The target was a four-helix bundle protein from Bacteroidota, or possibly one domain of it: MATIKQFEDLEIWKLARILCQDIFKIGNSSDLKTDYKLYNQINVSSGSIMDNIAEGFERNGNREFIQFLSIAKASCGETRSQLYRILDRKYITSETFETLKTATLVLSKKISAFINYLSKSDMKGSKYKSRQP

The starting design was an 89-residue minibinder: EDDDDDDFYLDEETLERFVELAREYIRNSDDPEDRDFYAIILEIMKFRGGRQGGVITEDDINFLADIMRENGFDPDVFLAIVEEARREQ

Backbone model:
């Protein structure tokens, strides 16, 4: 499909979903799952990335999308900070940490690019309402 | 009738061709920053097309070229891909 018509089409949402799956996986393969407070914190912050992208898209407003994408970007930073705590407590290897850290950085960069575009965009031409053929 | 389709620079079929060509460019680029940046531009084009019923205007193309310049990227490759997609329709 050549266009993005639903939030599932957005690469930033797909990347956030993969990140959430990876967080679930490290919880199941280490003692992180028994560190209930830290595990809950990272599930909340990583899930927030995914959900705020979706909510912003569904509101169909340029300003609203920027607001929710800004929250998603902040949640990327939160998740990255928590990954350092997970590394320091020896729940994951350095290799797994670098992979997940890179995923949060890539996602944050892509979200920032969308925010920048929407902030500068002439979205007056976009069709929030149905166009008549 | 003021039909937006008459003002488009890429229609849905041509935009699909642009996406294919841009993906090929990204796959073949040796510069990770170039690949990352073009992946972002590609996503924005697809997003804009989705908001506009599958079409991209000349103003959209010019706006993205300006964003590329602001970020230190020469838009010539981007514009060449746009023109190649248009030629192939």
């Amino acid at each position: 499909m050549a266009t993005i018509k639903q939030f599932e089409d957005l690469e930033i949402w797909k990347l956030a979903r993969i990140l959430c799956q990876d967080i679930f996986k490290i919880g199941n393969s280490s003692d992180l799952k028994t560190d209930y407070k830290l595990y809950n914190q990272i599930n909340v912050s990583s899930g927030s990335i995914m959900d705020n992208i979706a909510e912003g898209f569904e509101r169909n407003g340029n300003r609203e999308f920027i607001q929710f994408l800004s929250i998603a970007k902040a949640s990327c930073g939160e998740t990255r900070s928590q990954l350092y705590r997970i590394l320091d407590r020896k729940y994951i290897t350095s290799e797994t940490f670098e992979t997940l850290k890179t995923a949060t950085l890539v996602l944050s960069k892509k979200i920032s690019a969308f925010i920048n575009y929407l902030s500068k965009s002439d979205m007056k031409g976009s069709k929030y309402k149905s166009r008549q053929p | 009738e003021d039909d937006d389709d008459d003002d488009f620079y890429l229609d849905e079929e041509t935009l699909e061709r642009f996406v294919e060509l841009a993906r090929e460019y990204i796959r073949n680029s040796d510069d990770p920053e170039d690949r990352d940046f073009y992946a972002i531009i590609l996503e924005i084009m697809k997003f804009r097309g989705g908001r506009q019923g599958g079409v991209i205007t000349e103003d959209d193309i010019n706006f993205l070229a300006d964003i590329m310049r602001e970020n230190g990227f020469d838009p010539d490759v981007f514009l060449a891909i746009v023109e190649e997609a248009r030629r192939e329709q």

The site joined the target's N-terminal stretch, around A2, T3, I4 and E11, to a hydrophobic patch formed by F57, F65, F114 and L118, and continued along the helix bearing Y117 and K120. The binder's second helix supplied I40, E43, I44, K46 and F47, while its third laid F63 and L64 against the target's Y117. Every structure and binding change described here was predicted by computation, and none was observed in an experiment.

The first variant carried K46R, and its predicted binding was, in a word, better. The binder's lysine had lain along the target's A2, T3 and I4, with a main-chain hydrogen bond to I4. Arginine kept all this and added a hydrogen bond to the backbone of A2. Its longer reach and guanidinium group suit exposed carbonyls, which may have helped in this early design. The edit was carried forward.

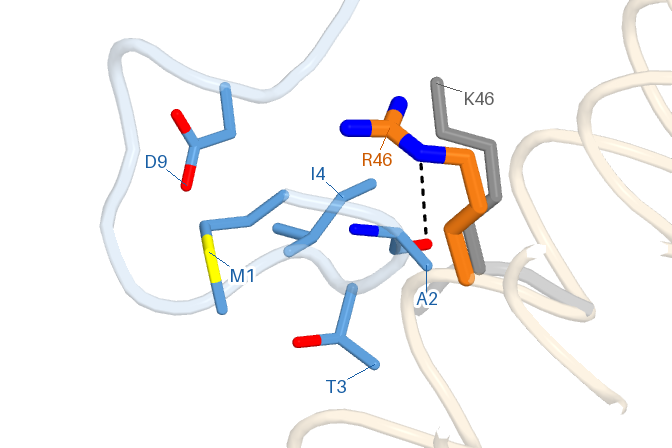
K46R beside the target's M1 to I4 and D9, with the old side chain gray, the new one orange and the target blue. Each close-up shows one of several predicted models, with close polar atoms joined by dashes; some don't hold up in repeat predictions, and the text doesn't count them.

The next variant combined D30E, D36N and F63I; predicted affinity rose greatly over the best design so far. Position 30 stayed clear of the target. Where aspartate had only grazed the target's K110, N36 rested against V106 and K110 and hydrogen-bonded to K110 through its own backbone. I63 met the same target residues as the phenylalanine: Y117, K120, S121 and K124. Elsewhere, the binder's E43 gained a bond to the target's I12 backbone, and its R48 to Y117. The helices may have seated better, but no edit could be credited alone. All three were kept.

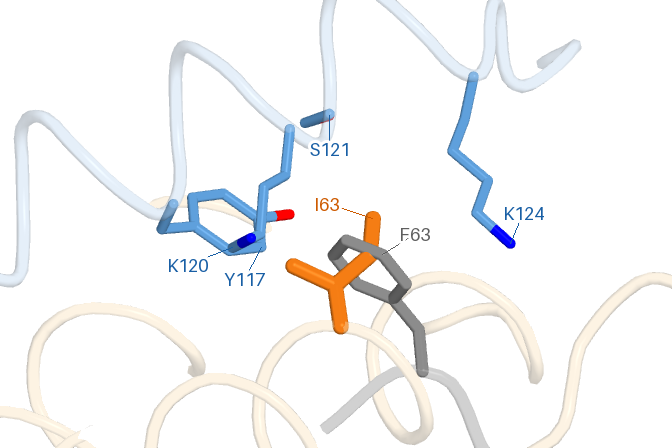
F63I with the target's Y117, K120, S121 and K124.

Consider next E33D with I67Y, which worsened predicted binding. D33 gave up a faint contact with the target's K109. Isoleucine at 67 had nestled against the target's N116, Y117 and K120, whereas tyrosine shifted toward A113 and left Y117 and K120. The binder's N36 and E70 also lost hydrogen bonds. The ring was probably too large for this position, and the pair was discarded.

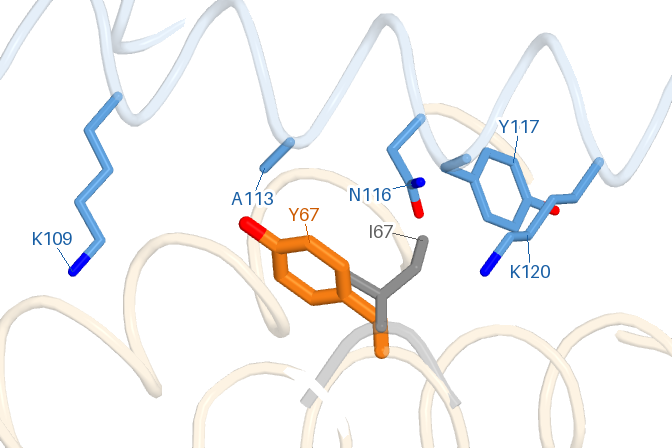
I67Y with the target's K109, A113, N116, Y117 and K120.

R46K together with I67V left the binder about as potent in the model as the best design so far. Lysine dropped arginine's bonds to the target's M1 and A2 backbone but preserved the main-chain bond to I4. Valine, branched like isoleucine, still reached N116, Y117 and K120. Unless the edits offset each other, arginine's extra bonds mattered little in this background. Neither edit was adopted.

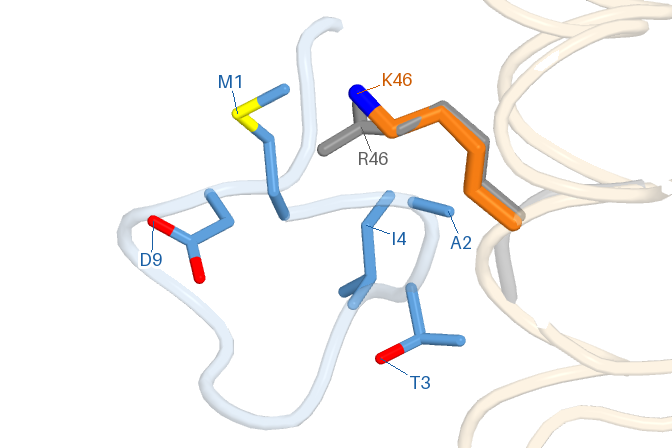
R46K with the target's M1 to I4 and D9.

For R46Y, the prediction was far worse binding. Tyrosine still touched the target's A2 and I4, but lost T3 and the hydrogen bonds, including the main-chain link to I4. The binder's E16 and V19 also came away from A2. Since lysine had been tolerated, the likely problem was a stiff ring displacing the target's N-terminus, which could lie neatly along a slender side chain. Arginine stayed.

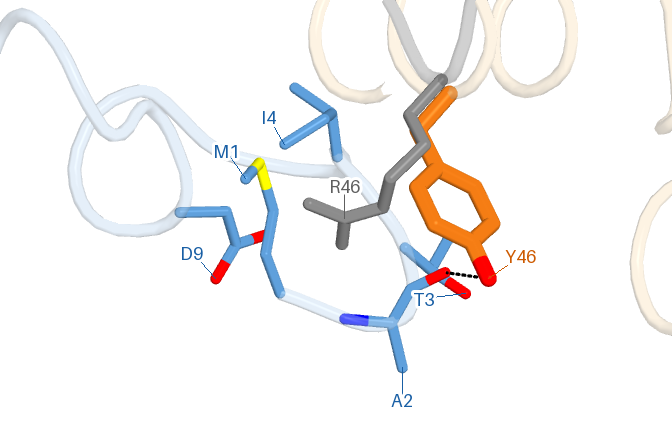
R46Y with the target's M1 to I4 and D9.

Another variant paired I40L with G49L; computed affinity fell below that of the best design so far. Leucine at 40 retained the target's K110 and A113 but lost F114. L49 pressed against the target's T3, which glycine had scarcely reached, while the binder's E16 and V19 lost A2. Either the altered branching at 40 or the added bulk at 49 could have disturbed the fit. Both were dropped.

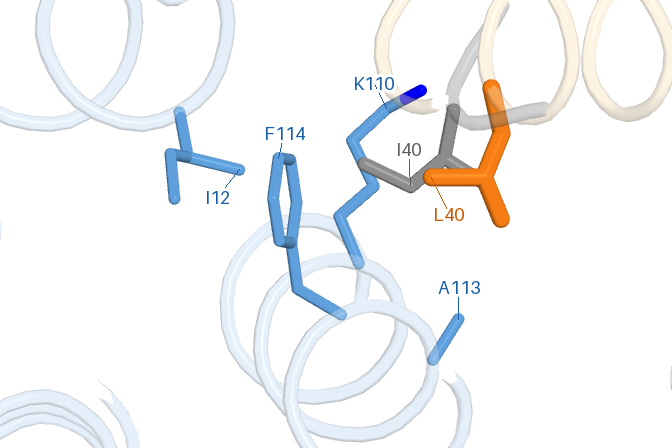
I40L with the target's I12, K110, A113 and F114.

Take L15E, I44Y and E70D, which together made predicted binding much worse. No reliable complex emerged, so only the old contacts offered clues. The binder's I44 had sat against the target's F114 and Y117, where tyrosine might not fit. L15 had brushed T3, and E70 had bonded to N116 and K120. Crowding at 44 was plausible, as was harm to the binder's fold from a charge at 15. None was kept.

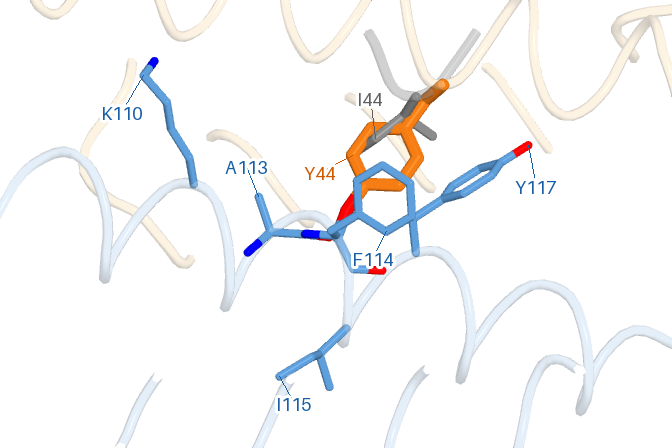
I44Y with the target's K110, A113, F114, I115 and Y117.

L15Y and F47Q rendered the binder far less potent in the model, and its placement on the target became uncertain. The binder's F47 had occupied the patch formed by the target's F57, F65, F114 and L118. Glutamine would replace that aromatic surface with an amide that is costly to bury. This seemed the likelier cause, although tyrosine at the peripheral position 15 could have contributed. The variant was set aside.

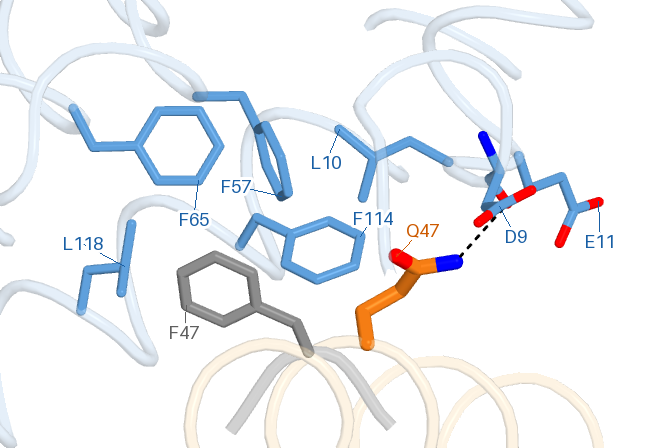
F47Q with the target's D9, L10, E11, F57, F65, F114 and L118.

The combination of V19M, G50I and I67H came out, in brief, far worse for predicted binding. The model could not dock it with confidence. The binder's V19 had touched the target's A2, and G50 had lain just within reach of T3 and I4, so larger residues might have crowded the N-terminus. Histidine also put a polar ring at 67, where compact aliphatic residues had fitted. These effects could not be separated, and all three edits were dropped.

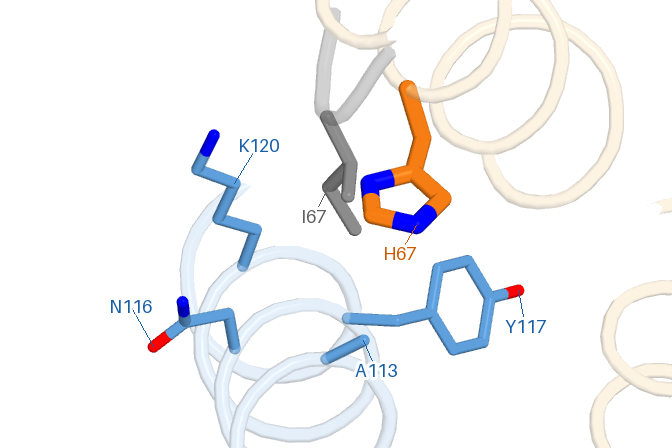
I67H with the target's A113, N116, Y117 and K120.

A further variant bore L15W, I40Y and Q52D; predicted affinity dropped sharply. W15 reached the target's A2, but the binder's E16 and V19 lost it. Y40 kept the target's K110, A113 and F114 and added a hydrogen bond to the K110 backbone, while the binder's E43 lost F114. Position 52 remained out of contact. The large rings may have won their contacts by displacing their neighbors, and the variant was not retained.

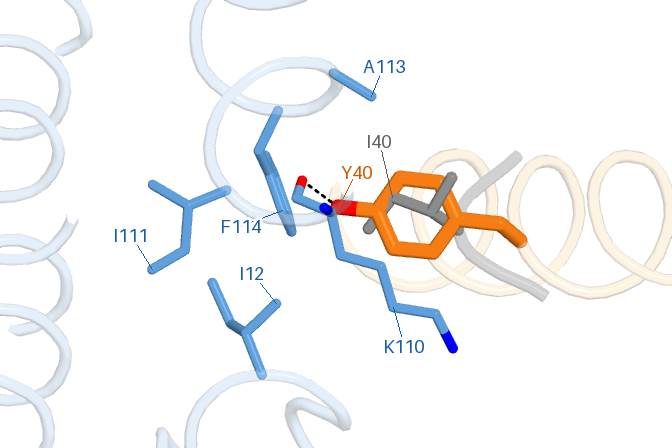
I40Y with the target's I12, K110, I111, A113 and F114.

Consider I44A, F47Y and R48V, which greatly weakened modelled binding. A44 still met the target's F114 and Y117, though with less side chain to offer. Y47 occupied the same hydrophobic patch as before, but brought a hydroxyl with no evident partner. V48 touched the target's Y117 without hydrogen-bonding to it, and the binder's D60 lost its bond to Y117 too. Similar neighbors probably concealed a poorer chemical match. None of the edits was carried forward.

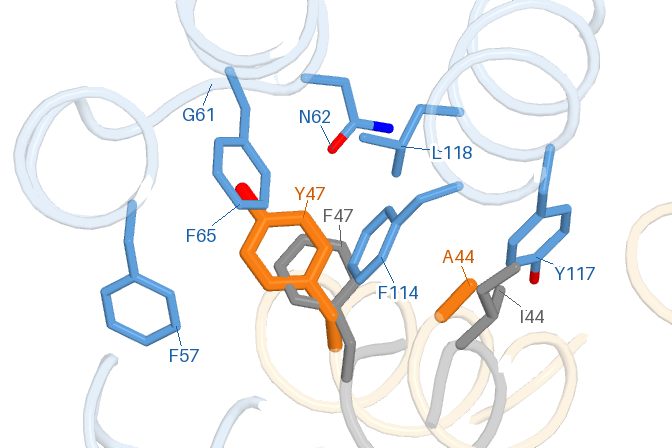
F47Y and I44A with the target's F57, G61, N62, F65, F114, Y117 and L118.

R46M with Q52N made the binder neither more nor less potent, as predicted against the best design so far. Methionine lay along the target's A2, T3 and I4 and kept the main-chain bond to I4, while N52 stayed off the target. The binder's R48 lost its bond to Y117 without apparent cost. Position 46 thus seemed to need a long, flexible shape more than a positive charge. The design stayed unchanged.

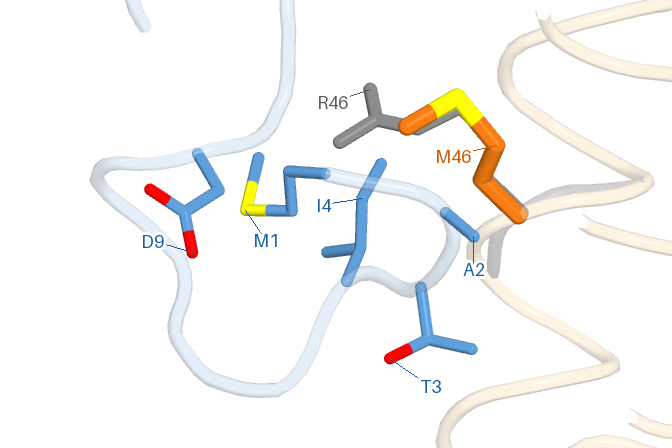
R46M with the target's M1 to I4 and D9.

For I40Q, R46Y and G50L, the computed verdict was much weaker binding, with no trustworthy arrangement of the two proteins. R46Y had already been very damaging alone and could have accounted for this. Glutamine at 40 also brought a polar group toward the target's A113 and F114, and leucine at 50 added bulk near T3 and I4, but their effects could not be read. All were discarded.

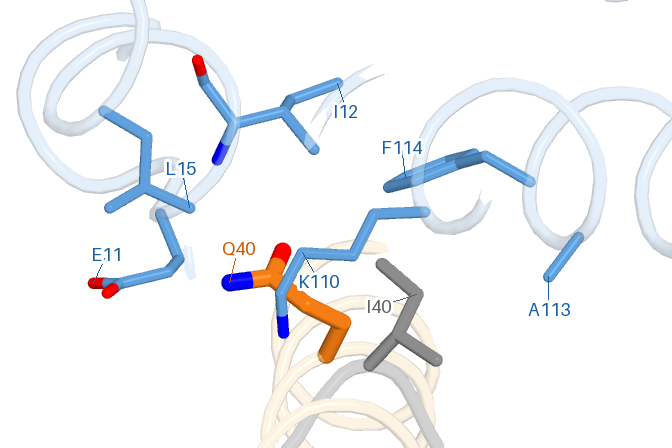
I40Q, with the variant laid onto the earlier design's pose, beside the target's E11, I12, L15, K110, A113 and F114.

The following variant joined E33D to I40A; predicted affinity increased over the best design so far. D33 again left the target's K109. Alanine at 40 kept only K110, giving up A113 and F114, yet the binder's E43 now rested against the target's I12, and its I44 reached A113. A smaller residue may have let the second helix settle closer, consistent with the poorer results for variants bearing larger replacements at 40. Neither edit was tested alone, and both were carried forward.

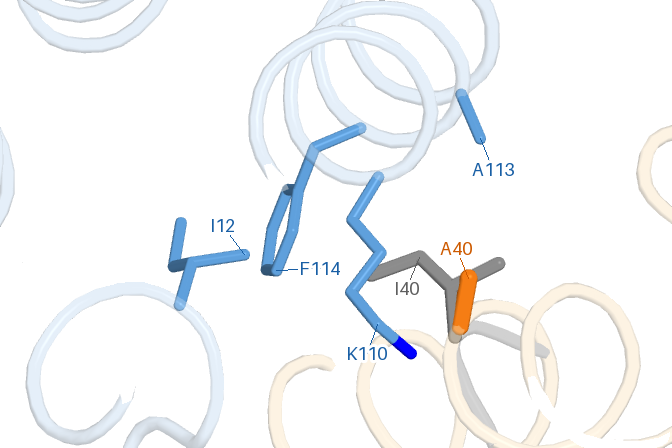
I40A with the target's I12, K110, A113 and F114.

Now take R48Q and E70D, which left predicted binding about the same. Like arginine, glutamine both touched the target's Y117 and hydrogen-bonded to it. The shorter D70 lost the bond to the target's N116 but held the salt bridge with K120. The binder's R51 traded the target's F57 and N60 for N62. These polar contacts appeared adaptable, but the edits brought no gain and were not adopted.

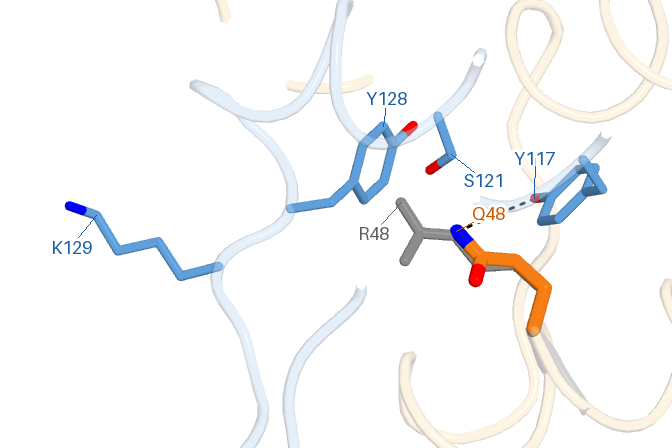
R48Q with the target's Y117, S121, Y128 and K129.

E43S and G49L rendered the binder less potent in the model. Glutamate had lain against the target's L10, E11, I12 and F114, accepting hydrogen bonds from the backbone of E11 and I12. Serine made no such bonds and only skimmed the surface. L49 again leaned on the target's T3, and the binder's R48 left Y117. Serine was probably too short, though G49L had also appeared in an earlier weakened variant. Both were rejected.

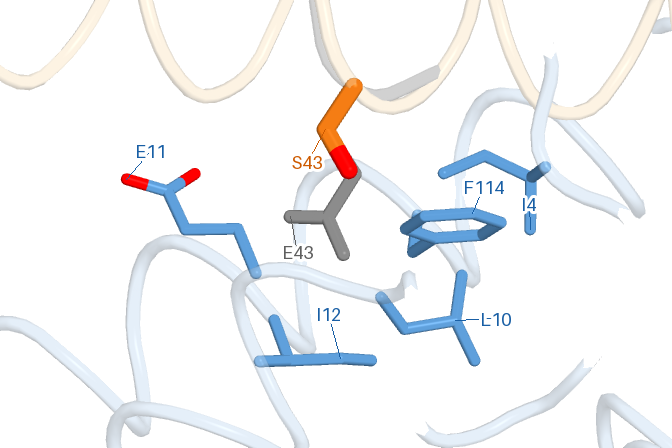
E43S with the target's I4, L10, E11, I12 and F114.

I44L with R48L was, in a word, worse for predicted binding. L44 met the target's A113, F114 and Y117 just as isoleucine had. L48 still touched Y117 but could not hydrogen-bond to it, and the binder's R51 moved from the target's N60 to N62. Because the bond from 48 had been lost before without penalty, the contacts did not fully explain the decline. Neither edit was kept.

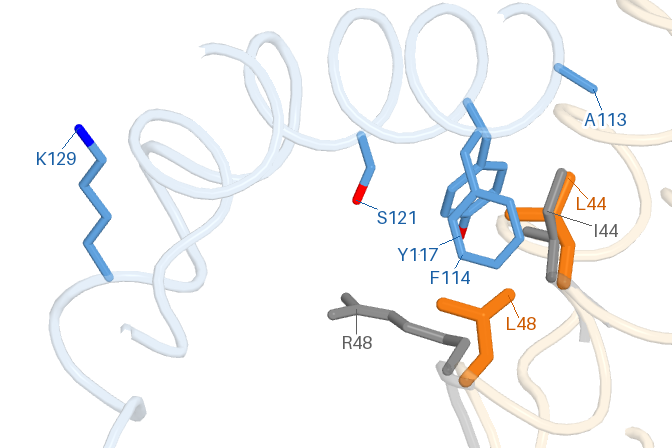
I44L and R48L with the target's A113, F114, Y117, S121 and K129.

One variant carried only D6L; computed affinity roughly matched that of the best design so far. This position lay in the binder's acidic N-terminal tail, and neither residue made lasting contact with the target. The added hydrophobic surface presumably had nothing to cover, and aspartate was retained.

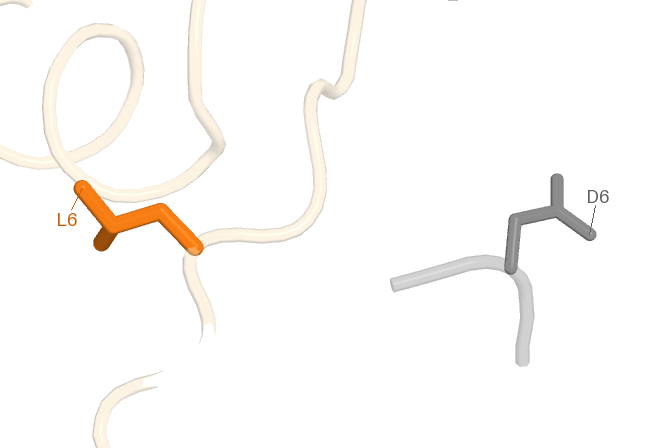
D6L, with the old binder laid onto the new pose and no target residue close enough to be drawn.

Consider E43H, which worsened predicted binding. Histidine touched the target's I4 and E11 but lost L10, I12 and F114, along with the hydrogen bonds to the E11 and I12 backbone. New contacts from the binder's L15, N36 and F47 did not compensate. Backbone NH groups exposed at the start of a helix are well suited to a carboxylate, and neither histidine nor serine seemed able to cap them as glutamate did. E43 stayed.

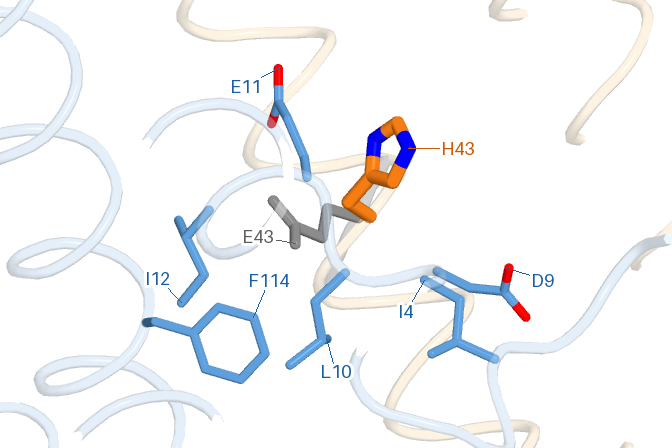
E43H with the target's I4, D9, L10, E11, I12 and F114.

The best design overall carried D30E, E33D, D36N, I40A, K46R and F63I. It had a confidently modelled interface and was predicted to bind far better than the starting design.

Its sequence was: EDDDDDDFYLDEETLERFVELAREYIRNSEDPDDRNFYAAILEIMRFRGGRQGGVITEDDINILADIMRENGFDPDVFLAIVEEARREQ

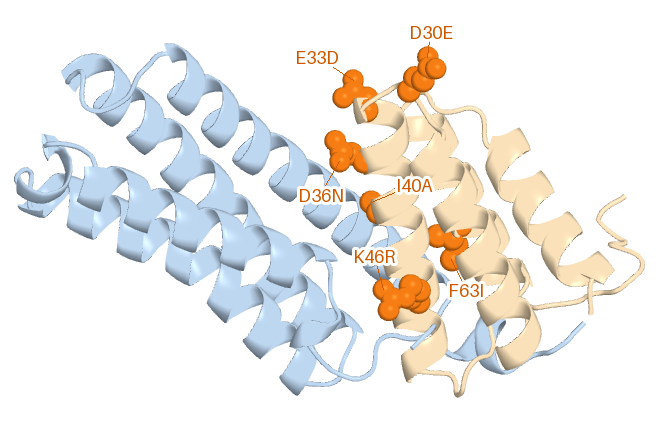
The whole final complex, with the target pale blue, the binder pale orange and the side chains that differ from the start as orange spheres.

The predictions favored a binder anchored by its second helix. The clearest preferences were for glutamate at 43, capping the target's E11 and I12 backbone, and a long, flexible residue at 46, preserving the main-chain bond to the target's I4. Arginine served there, lysine and methionine were tolerated, and tyrosine was not. Evidence from combined edits also favored phenylalanine at 47 in the target's hydrophobic patch, isoleucine at 44 against F114 and Y117, asparagine at 36 and a small residue at 40.

Around the target's Y117 and K120, the preferred binder offered compact aliphatic residues at 63 and 67, a polar residue at 48 and an acid at 70. The changes to avoid, judging by the predictions, were rings at 40, 46 and 67, polar groups at 47, and added bulk at 15, 49 and 50 beside the target's N-terminus, although most of these were tried only alongside other edits.